Engineer: The target is the TPR repeat-containing protein associated with Hsp90, from Kluyveromyces: MNKFEEFKAKGNNCFKQGQYNEAVECYKEAIKQDPTNPVGYSNCAMALIKLDNFDSASQMCKRGLFYVNDTNDANKKIAEKLKWRLDVCTENMKDGLIPVEIFEVDKLPEQYRDL

The starting nanobody is: QVQLVESGGGLVQAGDSLRLSCAASGRDTSRYPIGWFRQALGKEREFVAVIGGSDLIPYYTDSVKGRFTISRDNAKNTVYLQMNSLKPEDTAVYYCARLYGTSLLFYPEDYNYAYWGQGTQVTVSS

Computed backbone of the complex, before any changes:
Amino acid sequence: MNKFEEFKAKGNNCFKQGQYNEAVECYKEAIKQDPTNPVGYSNCAMALIKLDNFDSASQMCKRGLFYVNDTNDANKKIAEKLKWRLDVCTENMKDGLIPVEIFEVDKLPEQYRDL
Amino acid sequence: QVQLVESGGGLVQAGDSLRLSCAASGRDTSRYPIGWFRQALGKEREFVAVIGGSDLIPYYTDSVKGRFTISRDNAKNTVYLQMNSLKPEDTAVYYCARLYGTSLLFYPEDYNYAYWGQGTQVTVSS
């Protein structure tokens, strides 16, 4: 078993146990062994999604998509996974851009109210 | 926050019917697919059925096709699983879950679901 597959398998075991932080570290090691293999980025992104870390997950999706090529059915499926996961990240980051209310003046720190 | 609450489980005889309900609450729940998984004692959780948010297209695992029907009432924010011709092997805890994304492309895998109900027991005696 090559080093990429070894770290990927360790990451998968952590992921199945709900140990998502540990899974991320294993998948990052897998990426170091084979930096152009989109599978490492795809798996890392899913673990980051489980951690609600949508910003880092979106970065992993974009990096993985850079290395995807359309040479076989497996590469097509990994591209679909990365695109789907990127859309998940994008949707979950939008809600932080539109505030529901403006802060009340009375809740501002004292230095802003008395100046 | 999205919340899912299952109801309608119970003890029935083989050949009977039962309808499960999944009441969804929270922002934008009607846009997302909602599905059903089941877990029998000592087994892994398995996919049963899912229905799309806006397109309402259903998908089923092979063992329930023709017997189970998933439907959705967006006015009530509720997803239903009509289970007909029940068999003892349908005995399980049934969970409803909402997909992370609005596209159904990866619906069979439980790790792609963000929110889960508490589960409702269905027991089918022979």
């Amino acid at each position: 078993m090559n080093k990429f597959e070894e770290f990927k398998a360790k990451g998968n075991n952590c992921f199945k146990q709900g140990q998502y932080n540990e899974a991320v570290e294993c998948y990052k090691e897998a990426i170091k062994q084979d930096p152009t293999n989109p599978v490492g980025y795809s798996n890392c992104a899913m673990a980051l999604i489980k951690l609600d870390n949508f910003d880092s997950a979106s970065q992993m999706c974009k990096r993985g998509l850079f290395y995807v090529n359309d040479t076989n059915d497996a590469n097509k499926k990994i591209a679909e996974k990365l695109k789907w996961r990127l859309d998940v990240c994008t949707e979950n980051m939008k809600d932080g851009l539109i505030p529901v209310e403006i802060f009340e003046v009375d809740k501002l720190p004292e230095q802003y109210r008395d100046l | 926050q999205v919340q899912l609450v299952e109801s309608g489980g119970g003890l029935v005889q083989a050949g009977d019917s039962l309808r499960l309900s999944c009441a969804a609450s929270g922002r934008d729940t009607s846009r997302y697919p909602i599905g059903w998984f089941r877990q029998a004692l000592g087994k892994e959780r398995e996919f049963v059925a899912v229905i799309g948010g806006s397109d309402l297209i259903p998908y089923y695992t092979d063992s329930v096709k023709g017997r189970f029907t998933i439907s959705r009432d967006n006015a009530k924010n509720t997803v239903y699983l009509q289970m007909n011709s029940l068999k003892p092997e349908d005995t399980a805890v049934y969970y409803c879950a909402r997909l992370y994304g609005t596209s159904l492309l990866f619906y069979p895998e439980d790790y792609n679901y963000a929110y889960w109900g508490q589960g409702t027991q269905v027991t089918v005696s022979s």

Analyst: Every structure and binding verdict here comes from computation, not from experiment.

Engineer: Numbering each chain sequentially, the first mutant has Leu105Phe and Tyr111Leu in the binder's CDR3. Leu105 rests against target Glu80, while Tyr111 meets target Phe15 and Met46 and has a backbone hydrogen bond with Lys50. How does it fare?

Analyst: It is far inferior by the score, so the starting design remains our template. Leu111 keeps the same partners, but Phe105 moves onto target Trp84 and the pose shifts. Either change could be responsible.

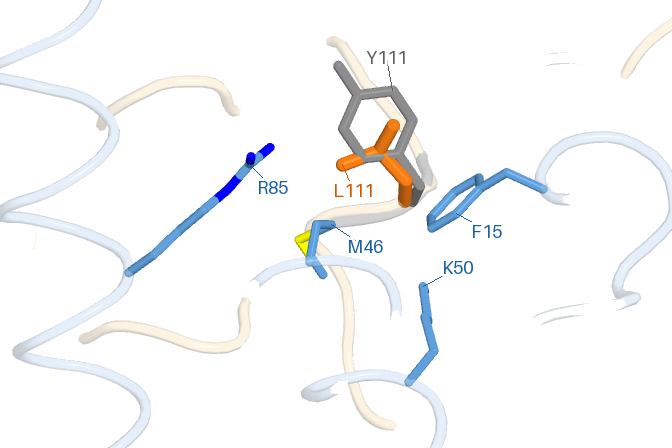
Tyr111Leu beside target Phe15, Met46, Lys50 and Arg85, with the old side chain gray, the new one orange and target residues blue. Here and below, any dashes link polar atoms that lie close in one sampled model; the description keeps to bonds found in a majority of the models.

Engineer: What about Thr29Val in CDR1, where the threonine has no steady contact with the target?

Analyst: The score is essentially unchanged, and the template stays. Valine finds no partner either. Binder Leu105 loses its contact with target Glu80, which suggests that contact contributes little.

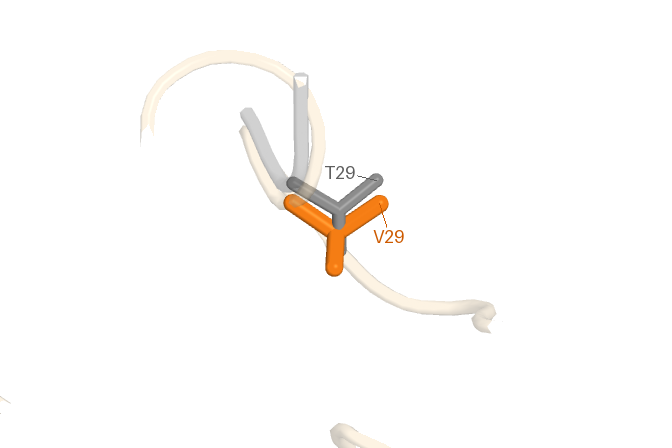
Thr29Val, with no target residue near enough to draw.

Engineer: Suppose Leu105Ile is paired with Tyr113Phe, also in CDR3. Leu105 lies against target Glu80, and Tyr113 grazes target Lys50.

Analyst: That brings a large predicted loss. The nanobody cannot be placed reliably, so there are no new contacts to explain why such conservative changes cost so much together.

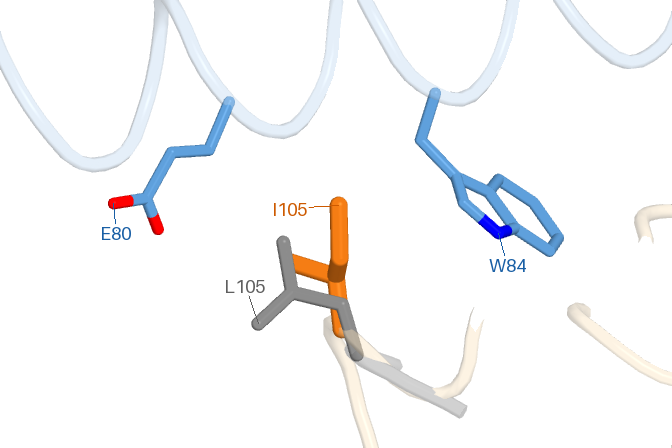
Leu105Ile with target Glu80 and Trp84.

Engineer: And Tyr32His with Ser103Asp? Tyr32 in CDR1 brushes target Glu91, and Ser103 in CDR3 has a backbone hydrogen bond with target Trp84.

Analyst: By the score, this mutant is far inferior. Asp103 keeps the backbone bond, His32 has no lasting contact, and the binder shifts. A new negative charge may be unwelcome near target Asp87 and Glu91, but its effect cannot be separated from the histidine's.

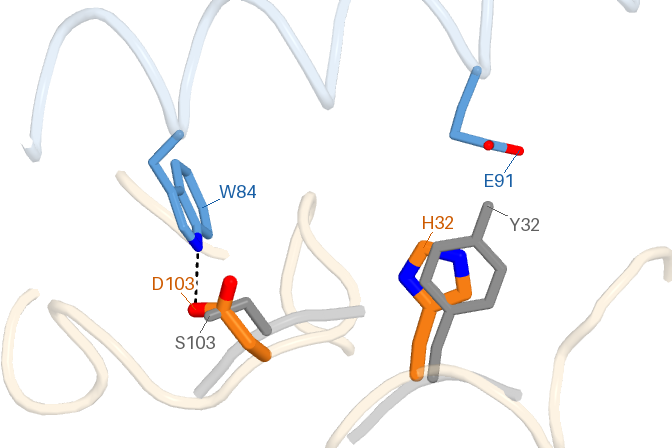
Ser103Asp and Tyr32His with target Trp84 and Glu91.

Engineer: Next come Phe106Pro and Tyr113Trp. In CDR3, Phe106 nestles against target Glu80, Lys81 and Trp84, while Tyr113 only skims target Lys50.

Analyst: The predicted loss is large, and no dependable pose emerges. Proline removes an aromatic ring and constrains the backbone, while tryptophan adds bulk. Either might upset the loop.

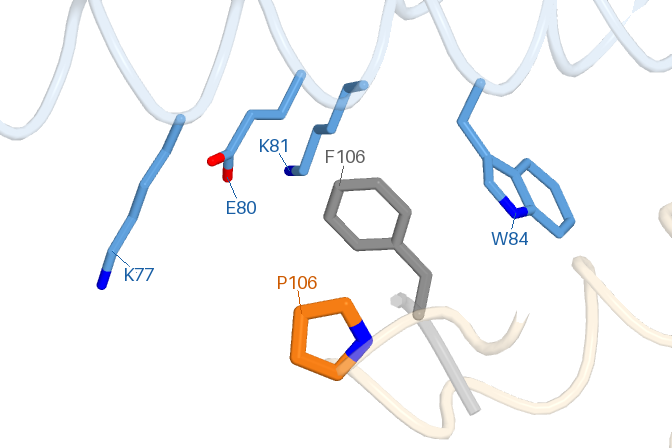
Phe106Pro laid onto the template's pose, with target Lys77, Glu80, Lys81 and Trp84.

Engineer: What happens with Tyr100Gly and Ser103Leu? Tyr100 in CDR3 sits among target Met46, Ile49, Lys50, Trp84 and Val88, and Ser103 has its backbone bond to Trp84.

Analyst: The result is far inferior by the score, with no trustworthy placement. Glycine would leave a mostly hydrophobic patch uncovered, a plausible cause, although the leucine may contribute.

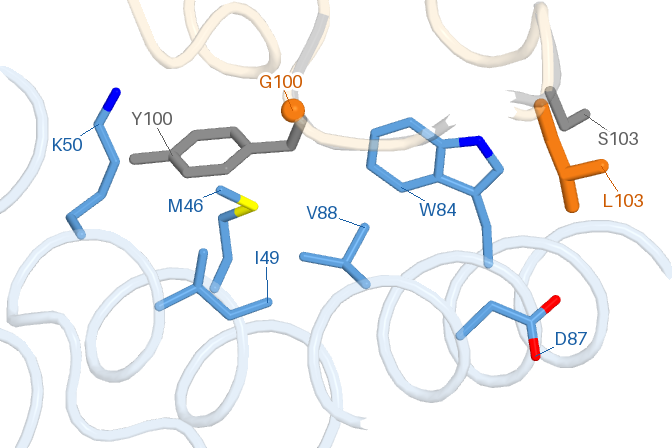
Tyr100Gly and Ser103Leu laid onto the template's pose, with target Met46, Ile49, Lys50, Trp84, Asp87 and Val88.

Engineer: How does Tyr100Ile do alone, replacing the ring that covers that patch?

Analyst: It gives a large predicted loss, and the pose is uncertain. Hydrophobicity alone seems insufficient: a short, branched side chain probably lacks tyrosine's reach and flat face.

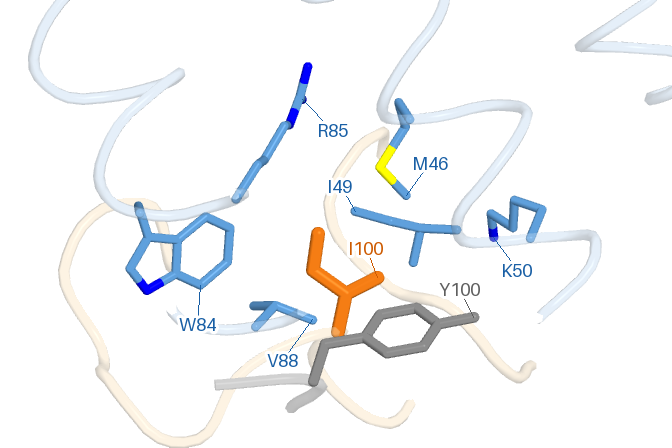
Tyr100Ile with target Met46, Ile49, Lys50, Trp84, Arg85 and Val88.

Engineer: And Tyr100Trp, at the same patch?

Analyst: This too is far inferior by the score, without a reliable pose. Since a larger aromatic and a smaller aliphatic side chain both fall short, I infer that the site favors tyrosine's particular shape, and possibly its hydroxyl.

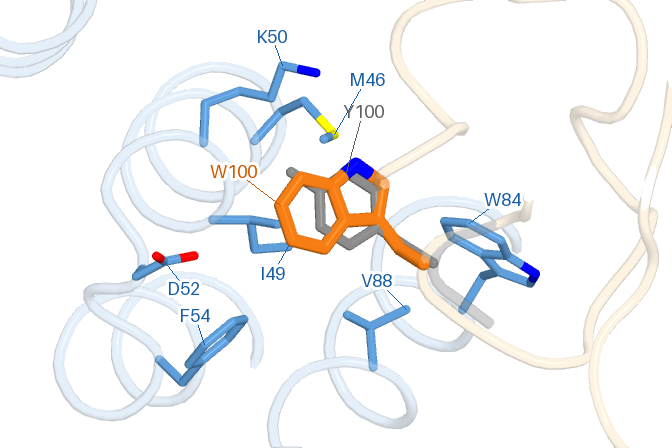
Tyr100Trp laid onto the template's pose, with target Met46, Ile49, Lys50, Asp52, Phe54, Trp84 and Val88.

Engineer: What does Ile57Lys do? That isoleucine is in CDR2 and has no stable target contact.

Analyst: The mutant is superior by the score and becomes the template. The pose shifts, but Lys57 has no stable partner either, so the contacts do not explain the gain.

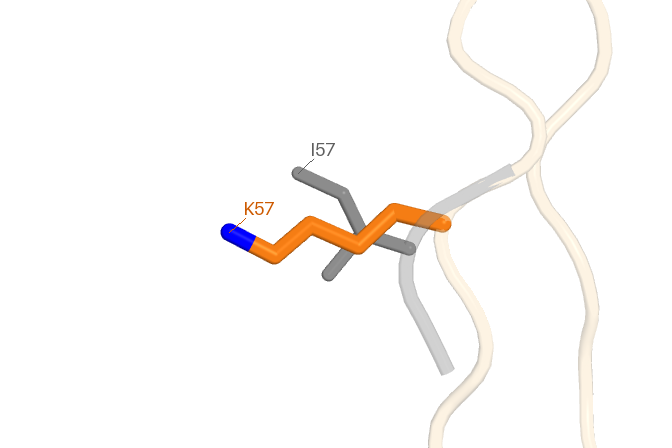
Ile57Lys, with no target residue near enough to draw.

Engineer: On that template, take Tyr100Val with Ser103Asp. Tyr100 covers the target patch around Met46 and Val88, and Ser103 has the backbone bond to target Trp84.

Analyst: A large predicted loss follows, with no credible pose. That fits a need for tyrosine at binder position 100, though Asp103 also appears in an earlier inferior mutant and may share the blame.

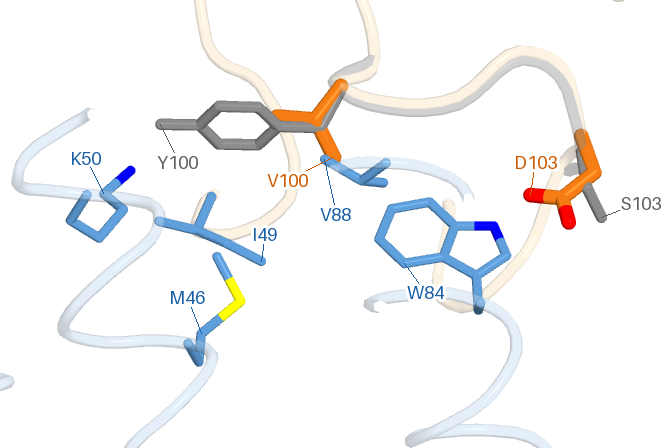
Tyr100Val and Ser103Asp laid onto the template's pose, with target Met46, Ile49, Lys50, Trp84 and Val88.

Engineer: How about Arg31Gln with Leu99Phe? Arg31 in CDR1 forms a salt bridge with target Glu91, and Leu99 in CDR3 leans on target Trp84.

Analyst: The pair is far inferior by the score, and its placement is unresolved. Glutamine cannot form a salt bridge, and phenylalanine might crowd the tryptophan, but neither effect is isolated.

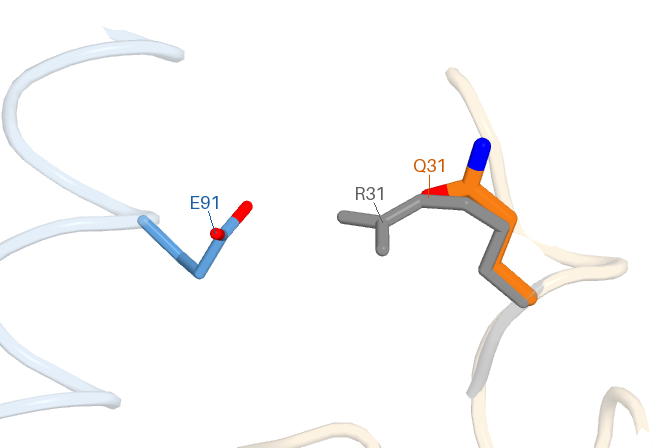
Arg31Gln laid onto the template's pose, with target Glu91.

Engineer: What of Ser103Asn alone, where the serine has its backbone bond to target Trp84?

Analyst: It scores about level with the template and is not carried forward. Asn103 keeps the bond and also presses against Trp84, so an added contact need not mean a predicted gain.

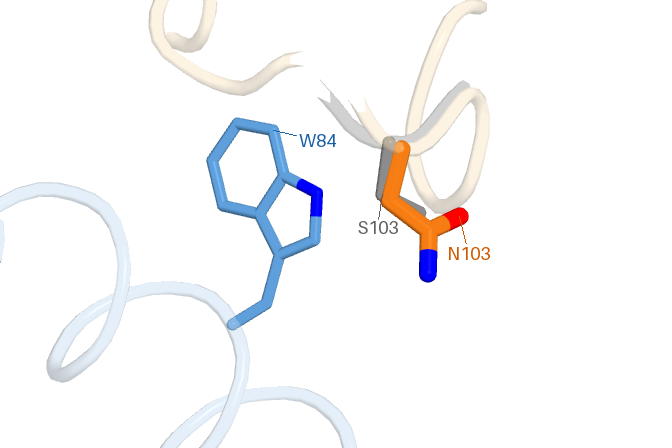
Ser103Asn with target Trp84.

Engineer: Consider Leu99Gly with Leu105Ser. These leucines touch target Trp84 and Glu80, respectively.

Analyst: That is a predicted loss, though not a large one. Gly99 has no steady contact, Ser105 settles against target Trp84, and the pose shifts. Binder Tyr100 and Ser103 lose their contacts with Trp84, while target Glu91 trades its salt bridge with binder Arg31 for a hydrogen bond with binder Thr102. Shrinking both leucines probably loosens the fit around the tryptophan.

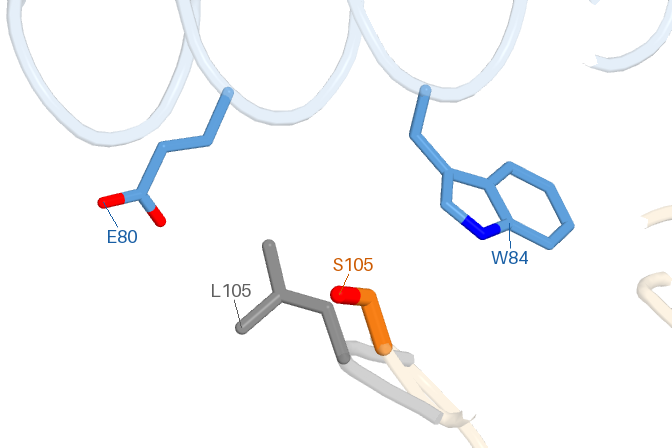
Leu105Ser with target Glu80 and Trp84.

Engineer: And Ser103Arg with Leu105Gly? Ser103 has the backbone bond to target Trp84, and Leu105 rests on target Glu80.

Analyst: This is a predicted gain, and both changes join Lys57 in the template. Arg103 keeps the backbone bond, lies against Trp84 and forms a salt bridge with target Asp87. Gly105 just grazes Trp84. Binder Thr102 now sits against target Glu91 and hydrogen-bonds to it, including through backbone, while the binder gives up the Arg31 salt bridge and Tyr100's contact with Trp84.

Arginine plausibly suits this spot because its long chain can cover an aromatic ring while its charged tip reaches an acid. Glycine may let the loop adjust, so the credit belongs to the pair.

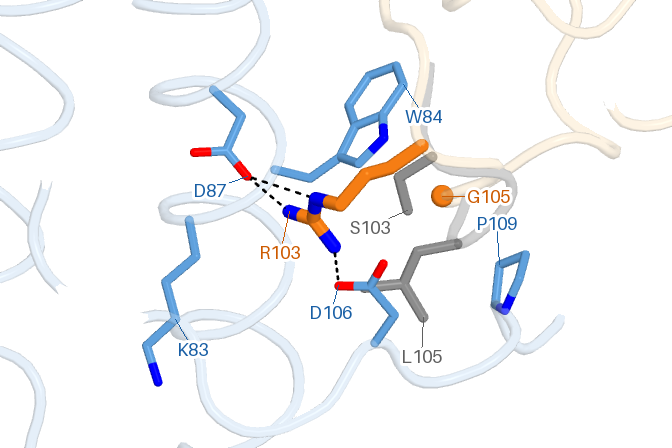
Ser103Arg and Leu105Gly, with the old binder laid onto the new pose, beside target Lys83, Trp84, Asp87, Asp106 and Pro109.

Engineer: What comes of Leu56Gly in CDR2, where the leucine has no persistent target contact?

Analyst: There is no appreciable difference by the score, and the template keeps Leu56. Glycine has no partner either, so this side chain appears to matter little at the interface.

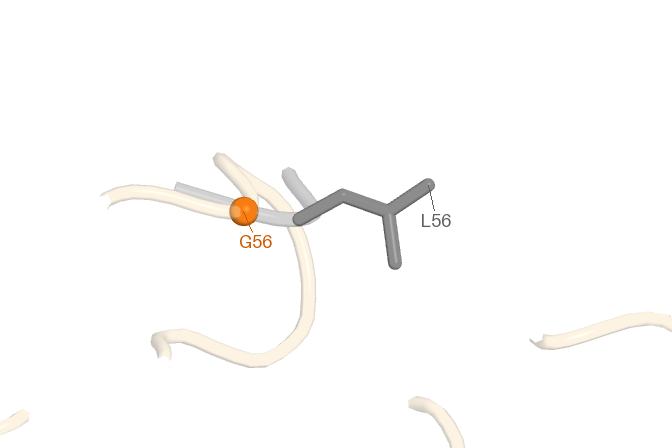
Leu56Gly, with no target residue near enough to draw.

Engineer: How about Thr29Val in CDR1 with Pro108Glu in CDR3? Neither original residue holds a steady target contact.

Analyst: The mutant is superior by the score, and both changes are kept. Neither new residue engages the target steadily, so contacts offer no explanation. Thr29Val alone is neutral on the starting design, which hints at Pro108Glu, but neither is isolated on this template.

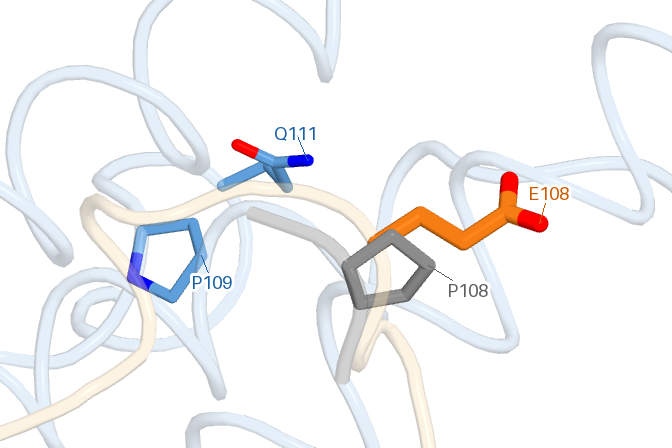
Pro108Glu with target Pro109 and Gln111.

Engineer: Which design is best overall?

Analyst: That mutant, which is far superior to the start by the score and has a confidently predicted interface. It carries Thr29Val, Ile57Lys, Ser103Arg, Leu105Gly and Pro108Glu: QVQLVESGGGLVQAGDSLRLSCAASGRDVSRYPIGWFRQALGKEREFVAVIGGSDLKPYYTDSVKGRFTISRDNAKNTVYLQMNSLKPEDTAVYYCARLYGTRLGFYEEDYNYAYWGQGTQVTVSS

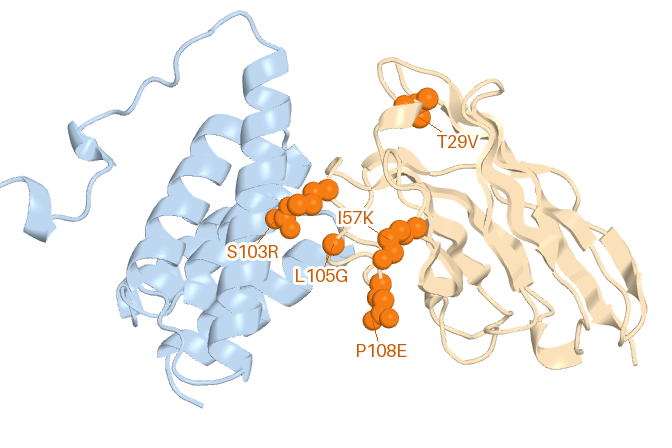
The whole final complex, target pale blue and binder pale orange, with side chains that differ from the start as orange spheres.

Engineer: So what does this target want from a binder?

Analyst: The predictions favor an interface carried by CDR3. The clearest preference is for tyrosine at binder position 100, against target Met46, Ile49, Lys50 and Val88. Binder Leu99, Phe106 and Asn112 gather around target Trp84, and binder Tyr111 covers target Phe15 and Met46. Keeping those mostly hydrophobic side chains looks sensible, though none is changed alone.

At the target's acidic residues, the predictions favor a long, positive arginine at binder position 103 reaching Asp87, paired with glycine at 105, and polar Thr102 bonding to Glu91. They also favor binder Lys57, and Val29 together with Glu108, for reasons the contacts do not reveal.

They argue against isoleucine or tryptophan at binder position 100. With less certainty, because these come only in pairs, they also disfavor glycine or valine there, aspartate at 103, proline at 106, and replacing Leu99 or Tyr113.